# A minibinder against a fungal glutamine amidotransferase domain

An aspartate on a surface loop, with a methionine and a proline nearby, gave this site its character: a negative charge beside nonpolar surface. The target was a glutamine amidotransferase domain-containing protein from Agaricomycetes, and the binder was a helical miniprotein of 67 residues. All structures and outcomes here were predicted computationally, and none was checked by experiment.

Target sequence: MSVSLALLICGSLTGKLYAEHGDYSAVFTRFFQSSLPNGSDAHFTLDPYDVQKLQYPSDDQVGTYDAIVLTGSAASAYENVEWVNKLIAYIRHIAESKPHVKLIGICFGHQIIGRALGGECVPNGGRWEVGPIPLDLTDLGKQVFGIKSLNIQEMHRDHVPAVPPTFYLLGSTPLSMNQGMATLKDIHIFTVQGHPEFTQPIVDGLVEQRASSGVIDAEAAADAKRRQFWQNDGVPVVGKAIWGILGVPA

Starting binder: MIEKLKEYFDDPEKRKEILAVFPEEERSQVRFYFKYYDKGSPKDKERILKDFYLFAKHNEKFLKLMK

Predicted starting complex, target first:
């Protein structure tokens, strides 16, 4: 079985983290490879498109992908800038005109899909969620992930406060109700606010960089460090669920 | 409308009326709003009601209930 994926790259790691872990093409390739079910003979392609540089698949080409995957970004999904506006319009076009192409949104990608399809993205009142955090799972979330509770790496201060029409909530935290959402009937659109693709070393590096620059305060950084080795279900649970959505059974 | 929604959230029996207007697929989600509302500060409660309305305003049975 072969799965063809378009990766819409919305951002990048920087400095030492970029040098060590590569770009998001490399990060997501490792994520998809490491989350393939054991004993599966499935394989995939992951074609990168830098949407900050306005690079997209042609309209004919995009219809040949099984799914489009949107990455995270340091940008805010509510910004009124050319590349963000084009991305929102593109996702709306795909949802309307390419009904066989699935949509998968990660962090910023979750927020872009929310904005494109009738929801809002706003700052979460200055509140950060950073590091591994347990989610309360809805009944749908438990079915999709195959577990009763889920720990996912977080790195966000913006959110989609309510699921848009036709979406159903997968999980929540007290600080941010919408930690992931999906459309029903063969789950065609799937998003998470967290970062299943981030390993503990990546999150630790990001915490260090953002504490150093003053983006997150020392108390928030210390709290994230205290939780740094908590369970991380990104690869074994969220990645497996994504493969299931793409037709690769566990 | 937010004032009436608060009356419903503060009353366990009226919460049953809210739950009844949502399909099965959304009931876990509605219960999370109740859970977080109960544990929240007054400021959290206000935010949660606004967020619930943003979610629920597309449900015609809910809008009818709030009339």
């Amino acid at each position: 079985m072969s799965v063809s994926l378009a990766l819409l790259i919305c951002g990048s790691l920087t400095g030492k983290l970029y040098a060590e872990h590569g770009d998001y093409s490399a990060v997501f390739t490792r994520f998809f490879q490491s989350s393939l079910p054991n004993g599966s003979d499935a394989h995939f392609t992951l074609d990168p498109y830098d949407v900050q540089k306005l690079q997209y698949p042609s309209d004919d080409q995009v219809g040949t992908y099984d799914a489009i995957v949107l990455t995270g970004s340091a940008a805010s999904a509510y910004e009124n800038v050319e590349w963000v506006n084009k991305l929102i319009a593109y996702i709306r076009h795909i949802a309307e005109s390419k009904p066989h192409v699935k949509l998968i949104g990660i962090c910023f990608g979750h927020q872009i899909i929310g904005r494109a399809l009738g929801g809002e993205c706003v700052p979460n009142g200055g509140r950060w969620e950073v590091g591994p955090i347990p989610l309360d799972l809805t009944d749908l979330g438990k079915q999709v992930f195959g577990i009763k509770s889920l720990n996912i790496q977080e790195m966000h201060r913006d959110h989609v406060p309510a699921v848009p029409p036709t979406f159903y909530l997968l999980g929540s935290t007290p600080l941010s109700m919408n930690q992931g959402m999906a459309t029903l009937k063969d789950i065609h659109i799937f998003t998470v606010q967290g970062h299943p693709e981030f390993t503990q070393p990546i999150v630790d590096g990001l915490v260090e960089q953002r504490a150093s620059s003053g983006v997150i305060d020392a108390e928030a950084a210390a709290d994230a460090k205290r939780r740094q080795f908590w369970q991380n279900d990104g690869v074994p649970v969220v990645g497996k669920a994504i493969w299931g959505i793409l037709g690769v059974p566990a | 409308m937010i004032e009436k929604l608060k009356e419903y959230f503060d009353d366990p029996e009226k919460r049953k009326e809210i739950l009844a207007v949502f399909p099965e697929e959304e009931r876990s989600q509605v219960r999370f709003y109740f859970k977080y509302y109960d544990k929240g500060s007054p400021k959290d409660k206000e935010r949660i009601l606004k967020d619930f309305y943003l979610f629920a305003k597309h449900n015609e049975k809910f809008l009818k209930l709030m009339k």

The binder's helix 3 lay along target residues Asp136 to Asp139 and reached Tyr168, Leu169 and Met177. Its helix 4 faced the target loop carrying Pro161, Val163 and Pro165. Each variant was made from, and compared with, the best design up to that point, called the template. Replacements always refer to the binder.

## Helix 3 and the surface around target Asp136

Carrying p.Glu26Val and p.Phe32Asp, the binder was predicted to bind far worse than the template. Binder Glu26 had rested against target Tyr168, while binder Phe32 had covered target Asp136, Leu137, Thr138, Ser172 and Met177. The variant could not be placed reliably on the target. Exchanging a ring for a carboxylate beside Asp136 plausibly removed nonpolar contact and added repulsion, although the effects of the two replacements could not be separated.

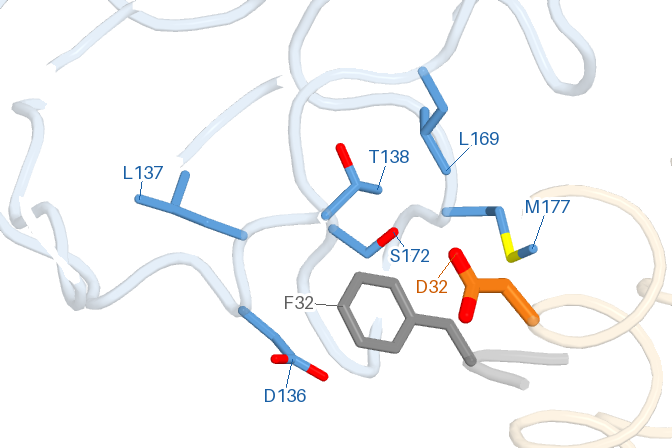
The p.Phe32Asp replacement near target Asp136, Thr138 and Met177, with the old side chain gray, the new one orange and target residues blue. Here and below, any dashes link polar atoms that lie close in one sampled model; a bond that most other predictions lack is treated as absent in the text.

The next variant combined p.Phe32Tyr and p.Lys35Gln. Relative to the template, its predicted affinity was sharply lowered. Binder Lys35 had formed a salt bridge with target Asp136, which neutral glutamine could not reproduce, and tyrosine added a hydroxyl to a closely surrounded ring. With no trustworthy binding arrangement to inspect, either replacement could have been responsible.

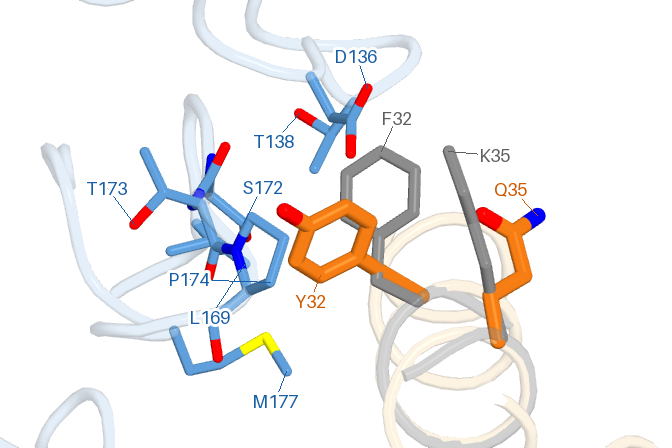
The p.Phe32Tyr and p.Lys35Gln variant overlaid on the template's pose, near target Asp136, Thr138 and Met177.

Against the template, the variant with p.Ser28His and p.Phe32Arg lost heavily on computed affinity. Binder Ser28 had hydrogen-bonded to the side chain and backbone of target Asp139, whereas histidine only grazed target Thr138. Binder Arg32 gained a salt bridge with target Asp136 and hydrogen bonds to that residue's backbone and to target Ser172, but binder Glu25 and Glu26 left target Tyr168. The new polar bonds may not have repaid the lost contacts and the cost of stripping water from arginine.

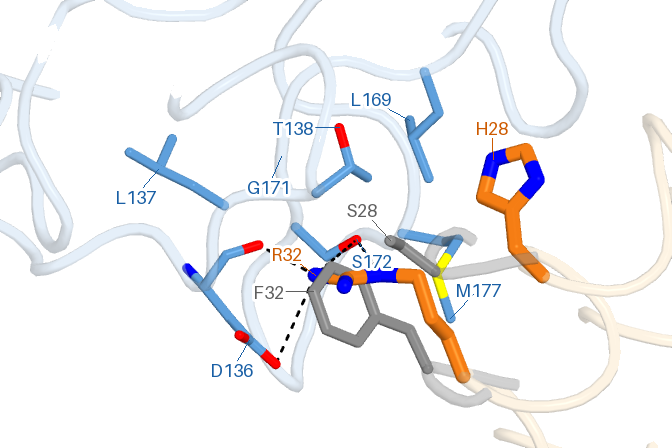
The p.Phe32Arg and p.Ser28His replacements with target Asp136, Thr138, Ser172 and Met177.

The p.Tyr36His variant was a stronger predicted binder than the template. Binder Tyr36 had hydrogen-bonded to target Asp136 and spread over target Ser172, Thr173, Pro174 and Met177. Histidine kept the hydrogen bond, with its contacts confined to Asp136 and Met177. Elsewhere, binder Gln29 gained a hydrogen bond to the backbone of target Leu169 and binder Ile48 reached target Met177, although binder Ser28 lost some contact. The smaller ring may have let the helices settle more favorably. This variant became the template.

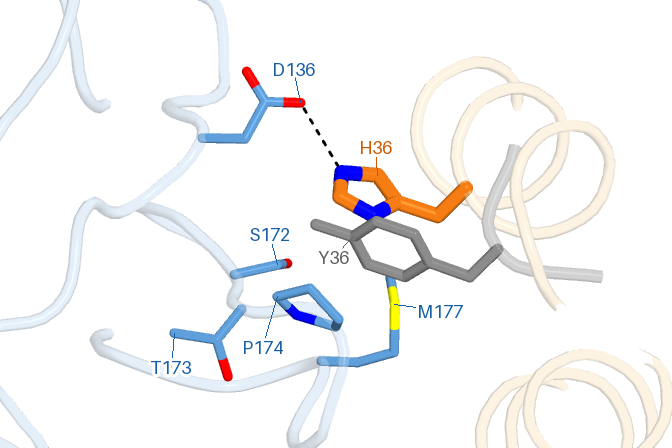
The p.Tyr36His replacement beside target Asp136, Ser172, Pro174 and Met177.

## Helix 4 and the proline-bearing loops

The prediction for p.Phe55Asn was that, if tested, it would come out behind the template. Binder Phe55 had leaned on target Val163. Asparagine still touched it and added hydrogen bonds to the target backbone at Pro161 and Val163, while binder His58 lost target Pro165. A hydrophobic ring probably suited this loop better, since an amide gives up bonds to water in order to make new ones.

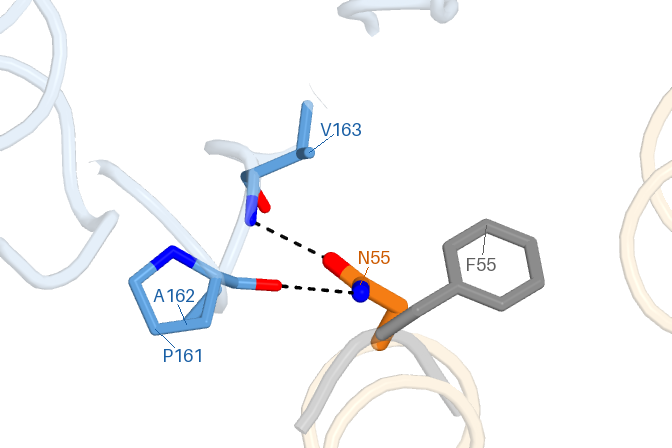
The p.Phe55Asn replacement beside target Pro161, Ala162 and Val163.

Relative to the template, p.His58Leu greatly weakened the modelled association. Both histidine and leucine lay against target Pro165, so the contacts did not explain the loss. Leucine's inability to form side-chain hydrogen bonds was one possible factor.

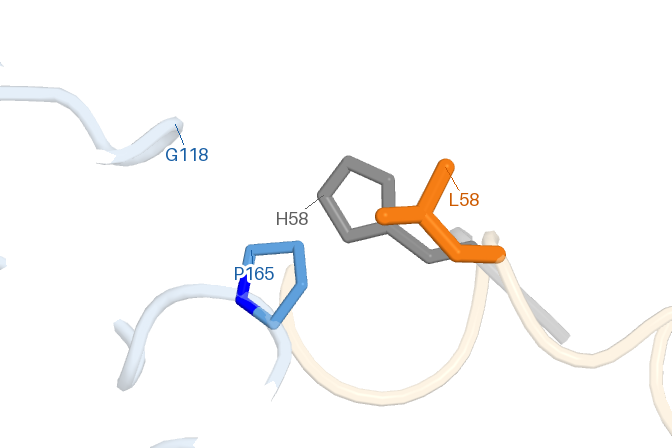
The p.His58Leu replacement with target Gly118 and Pro165.

With p.Arg47Tyr, the binder was expected to bind worse than the template. Binder Arg47 had sat near the like charge of target Arg127, but had also touched target Leu175 and hydrogen-bonded to the backbone of target Pro174. Tyrosine retained only the contact with Arg127. Removing an apparent repulsion seemingly did not make up for losing arginine's hold on the loop.

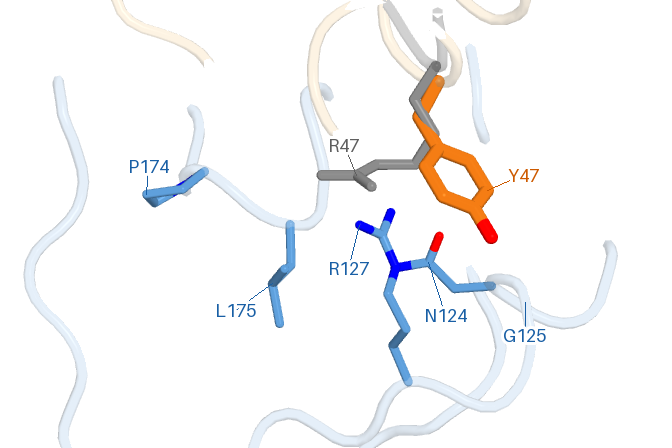
The p.Arg47Tyr replacement among target Arg127, Pro174 and Leu175.

## The center of the interface and its flanks

Next came p.Phe32Tyr alone. Relative to the template, predicted affinity was greatly lowered. Binder Phe32 had nestled among target Asp136, Leu137, Thr138, Leu169, Ser172 and Met177, but the tyrosine variant yielded no dependable complex. A single added hydroxyl was therefore enough, perhaps because it lacked room or a bonding partner. This suggested that tyrosine could also account for the earlier paired result, leaving the importance of binder Lys35 unsettled.

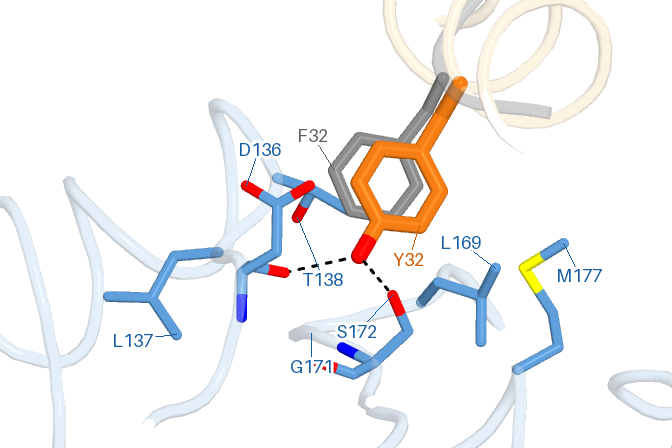
The p.Phe32Tyr replacement among target Asp136, Leu137, Leu169, Ser172 and Met177.

Against the template, the variant with p.Ile48Lys and p.Lys57Arg lost on predicted affinity. Binder Ile48 had contacted target Met177, whereas lysine only brushed target Pro174. At binder position 57, arginine preserved the salt bridge with target Glu120. Binder His36 also lost its hydrogen bond to target Asp136. Replacing a nonpolar contact with a charge at position 48 seemed the likelier cause, but it was not isolated.

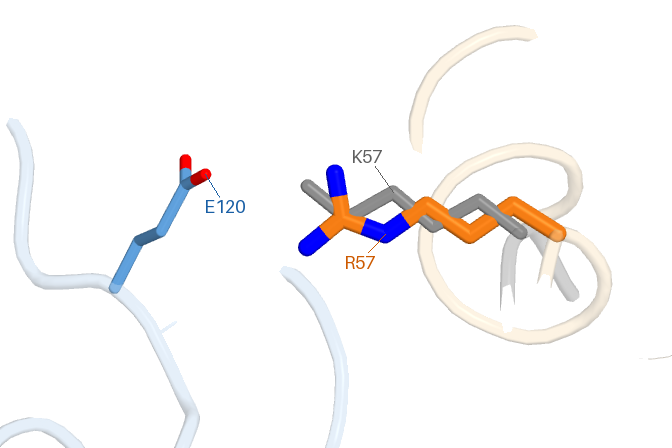
The p.Lys57Arg replacement beside target Glu120.

The p.Asp44Leu variant was a weaker predicted binder than the template. Both side chains made only glancing contact with target Pro174, but binder Arg47 lost its hydrogen bond to that proline's backbone. Binder Asp44, about a helical turn from Arg47, may have helped orient the arginine, supporting the interface indirectly.

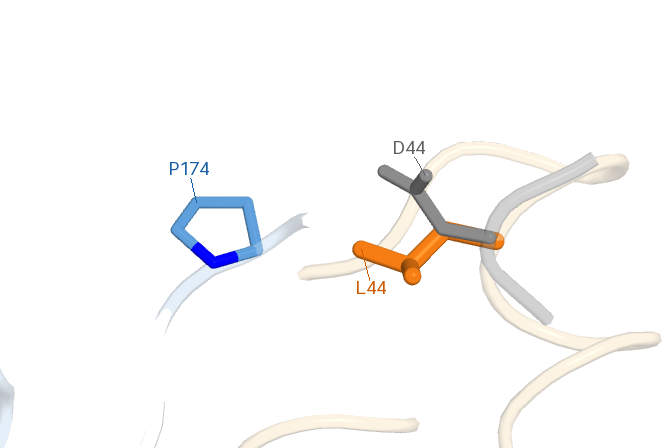
The p.Asp44Leu replacement near target Pro174.

If tested, a variant with p.Phe32Leu and p.Asp51Glu was expected to come out ahead of the template. Binder Leu32 covered less than the ring had, touching target Asp136 and Thr138. Binder Glu51 kept aspartate's contact with target Pro161 but not with target Met177. Binder Ser28 regained target Thr138 and shifted its hydrogen bond from the side chain of target Asp139 to its backbone, while binder Ile48 left Met177. A smaller, still nonpolar residue may have improved the seating of helix 3, but neither replacement could be credited alone. Both were carried forward with His36 as the new template.

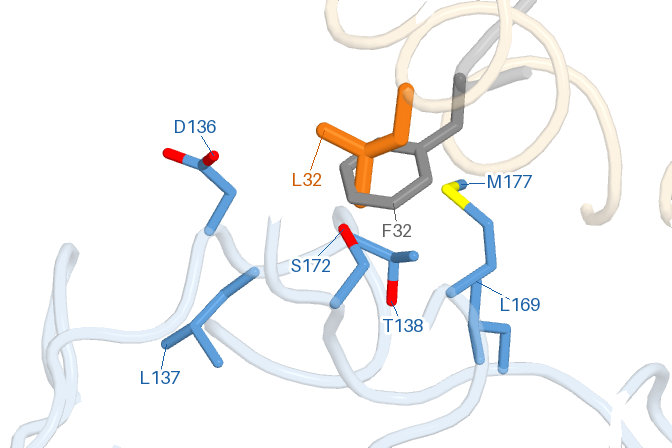
The p.Phe32Leu replacement with target Asp136, Thr138, Leu169 and Met177.

## Outer positions on helices 4 and 2

Relative to the template, p.Leu54Glu weakened the predicted association. Binder Leu54 had rested on target Pro161, whereas glutamate scarcely reached target Ala162, and binder His58 lost target Pro165. As with asparagine at binder position 55, a polar group appeared poorly matched to this nonpolar stretch.

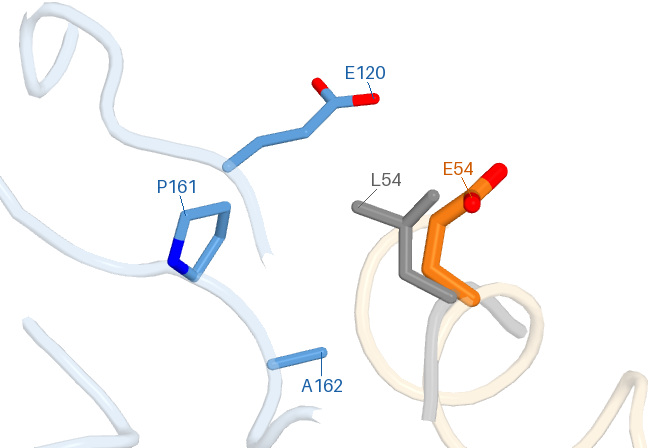
The p.Leu54Glu replacement near target Glu120, Pro161 and Ala162.

Carrying p.Arg15Gln, the binder was predicted to bind much like the template. Neither residue at this helix 2 position made lasting contact with the target, which probably explained why losing the charge mattered so little. The replacement was not kept.

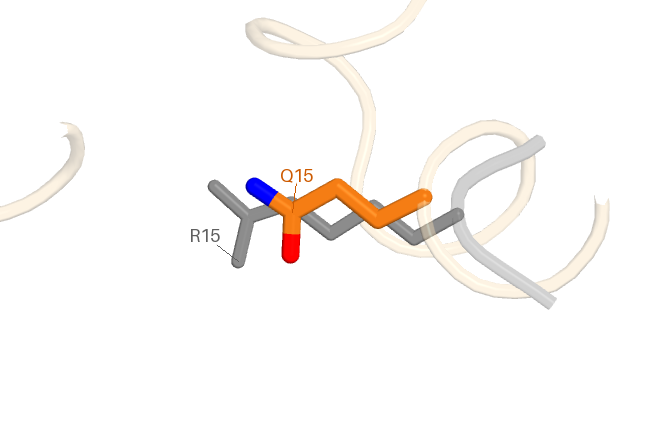
The p.Arg15Gln replacement, with no target residue close enough to draw.

Another variant carried p.His58Arg. Relative to the template, its computed affinity was neither clearly raised nor lowered. Arginine maintained the contact with target Pro165 and added a hydrogen bond to the backbone of target Val163. Together with the earlier leucine result, this suggested a preference for side chains offering both contact surface and polar groups. The template retained His58.

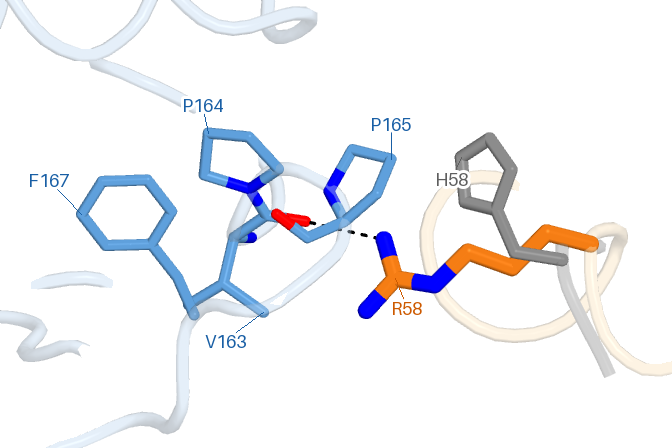
The p.His58Arg replacement beside target Val163, Pro164, Pro165 and Phe167.

## The helix 3 face from target Tyr168 to Met177

Against the template, the variant with p.Ser28Gln and p.His36Thr lost by a wide margin on predicted affinity. Binder Gln28 preserved serine's contacts. In this template, binder His36 had hydrogen-bonded to target Asp136 and Ser172 and touched target Thr173, Pro174 and Met177; threonine kept only Met177. Binder Leu32 also moved from target Asp136 and Thr138 to Met177. Threonine's short reach was a plausible cause, though a contribution from glutamine could not be excluded.

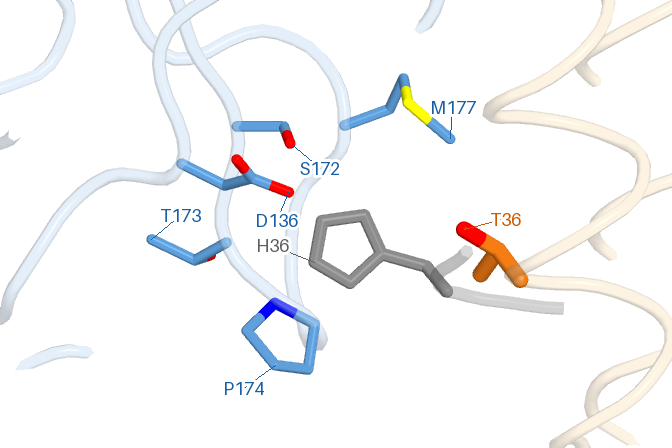
The p.His36Thr replacement with target Asp136, Ser172, Pro174 and Met177.

The variant with p.Glu26Asp and p.Leu32Phe was modelled as a weaker binder than the template. Binder Asp26 hydrogen-bonded to target Tyr168, where glutamate had lain against it, and binder Glu25 lost that tyrosine. Binder Phe32 recovered a broad footprint, while binder Ser28 lost target Thr138 and its bond to the backbone of target Asp139. This was consistent with leucine seating the helix better, but again the replacements were paired.

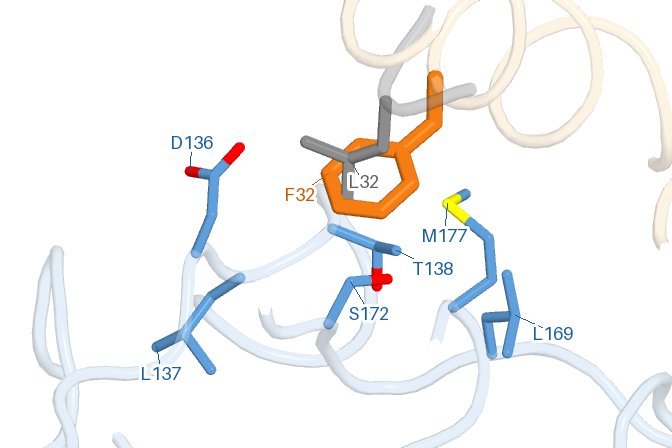
The p.Leu32Phe replacement among target Asp136, Leu137, Thr138, Ser172 and Met177.

If tested, p.His36Lys was expected to fall behind the template. Lysine formed a salt bridge with target Asp136 and still touched target Met177, but lacked histidine's hydrogen bond to target Ser172 and its contacts with Thr173 and Pro174. Binder Leu32 also lost target Thr138. A complementary charge apparently could not substitute for a compact ring bridging both loops.

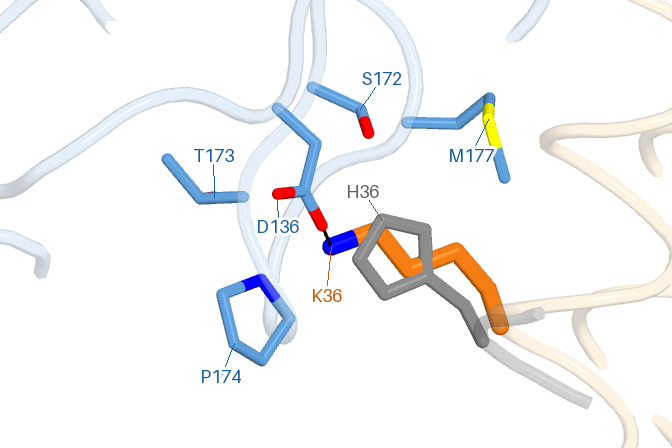
The p.His36Lys replacement beside target Asp136, Ser172, Thr173, Pro174 and Met177.

## The whole interface

The best design carried p.Phe32Leu, p.Tyr36His and p.Asp51Glu. It was predicted to bind far better than the starting binder, with a confidently modelled interface.

Final binder: MIEKLKEYFDDPEKRKEILAVFPEEERSQVRLYFKHYDKGSPKDKERILKEFYLFAKHNEKFLKLMK

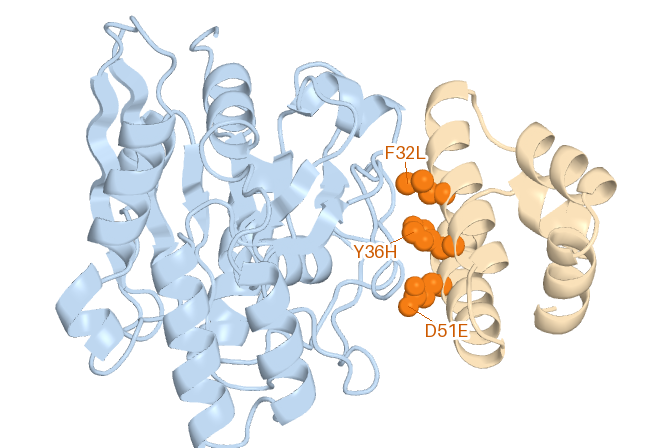
The whole final complex, with the target pale blue, the binder pale orange and side chains differing from the start as orange spheres.

On binder helix 3, the predictions favored a nonpolar residue at position 32, facing target Asp136 and Thr138, with leucine doing best in the company of binder Glu51. At position 36 they favored histidine, which linked target Asp136 and Ser172. Binder Ser28, Gln29 and Lys35 supplied polar bonds, and Glu25 and Glu26 met target Tyr168, though their individual worth was not established.

On binder helix 4, the predictions favored hydrophobic Leu54 and Phe55 against target Pro161 and Val163, histidine or arginine at 58 against target Pro165, and Arg47 with Asp44 beside target Pro174.

They disfavored tyrosine at binder position 32 and, in paired variants, charged residues there or at 48 and threonine at 36. Lysine at 36, glutamate at 54, asparagine at 55 and leucine at 58 were also disfavored. Across the site, an added hydrogen bond or salt bridge did not improve predicted binding when it came at the expense of the surrounding fit.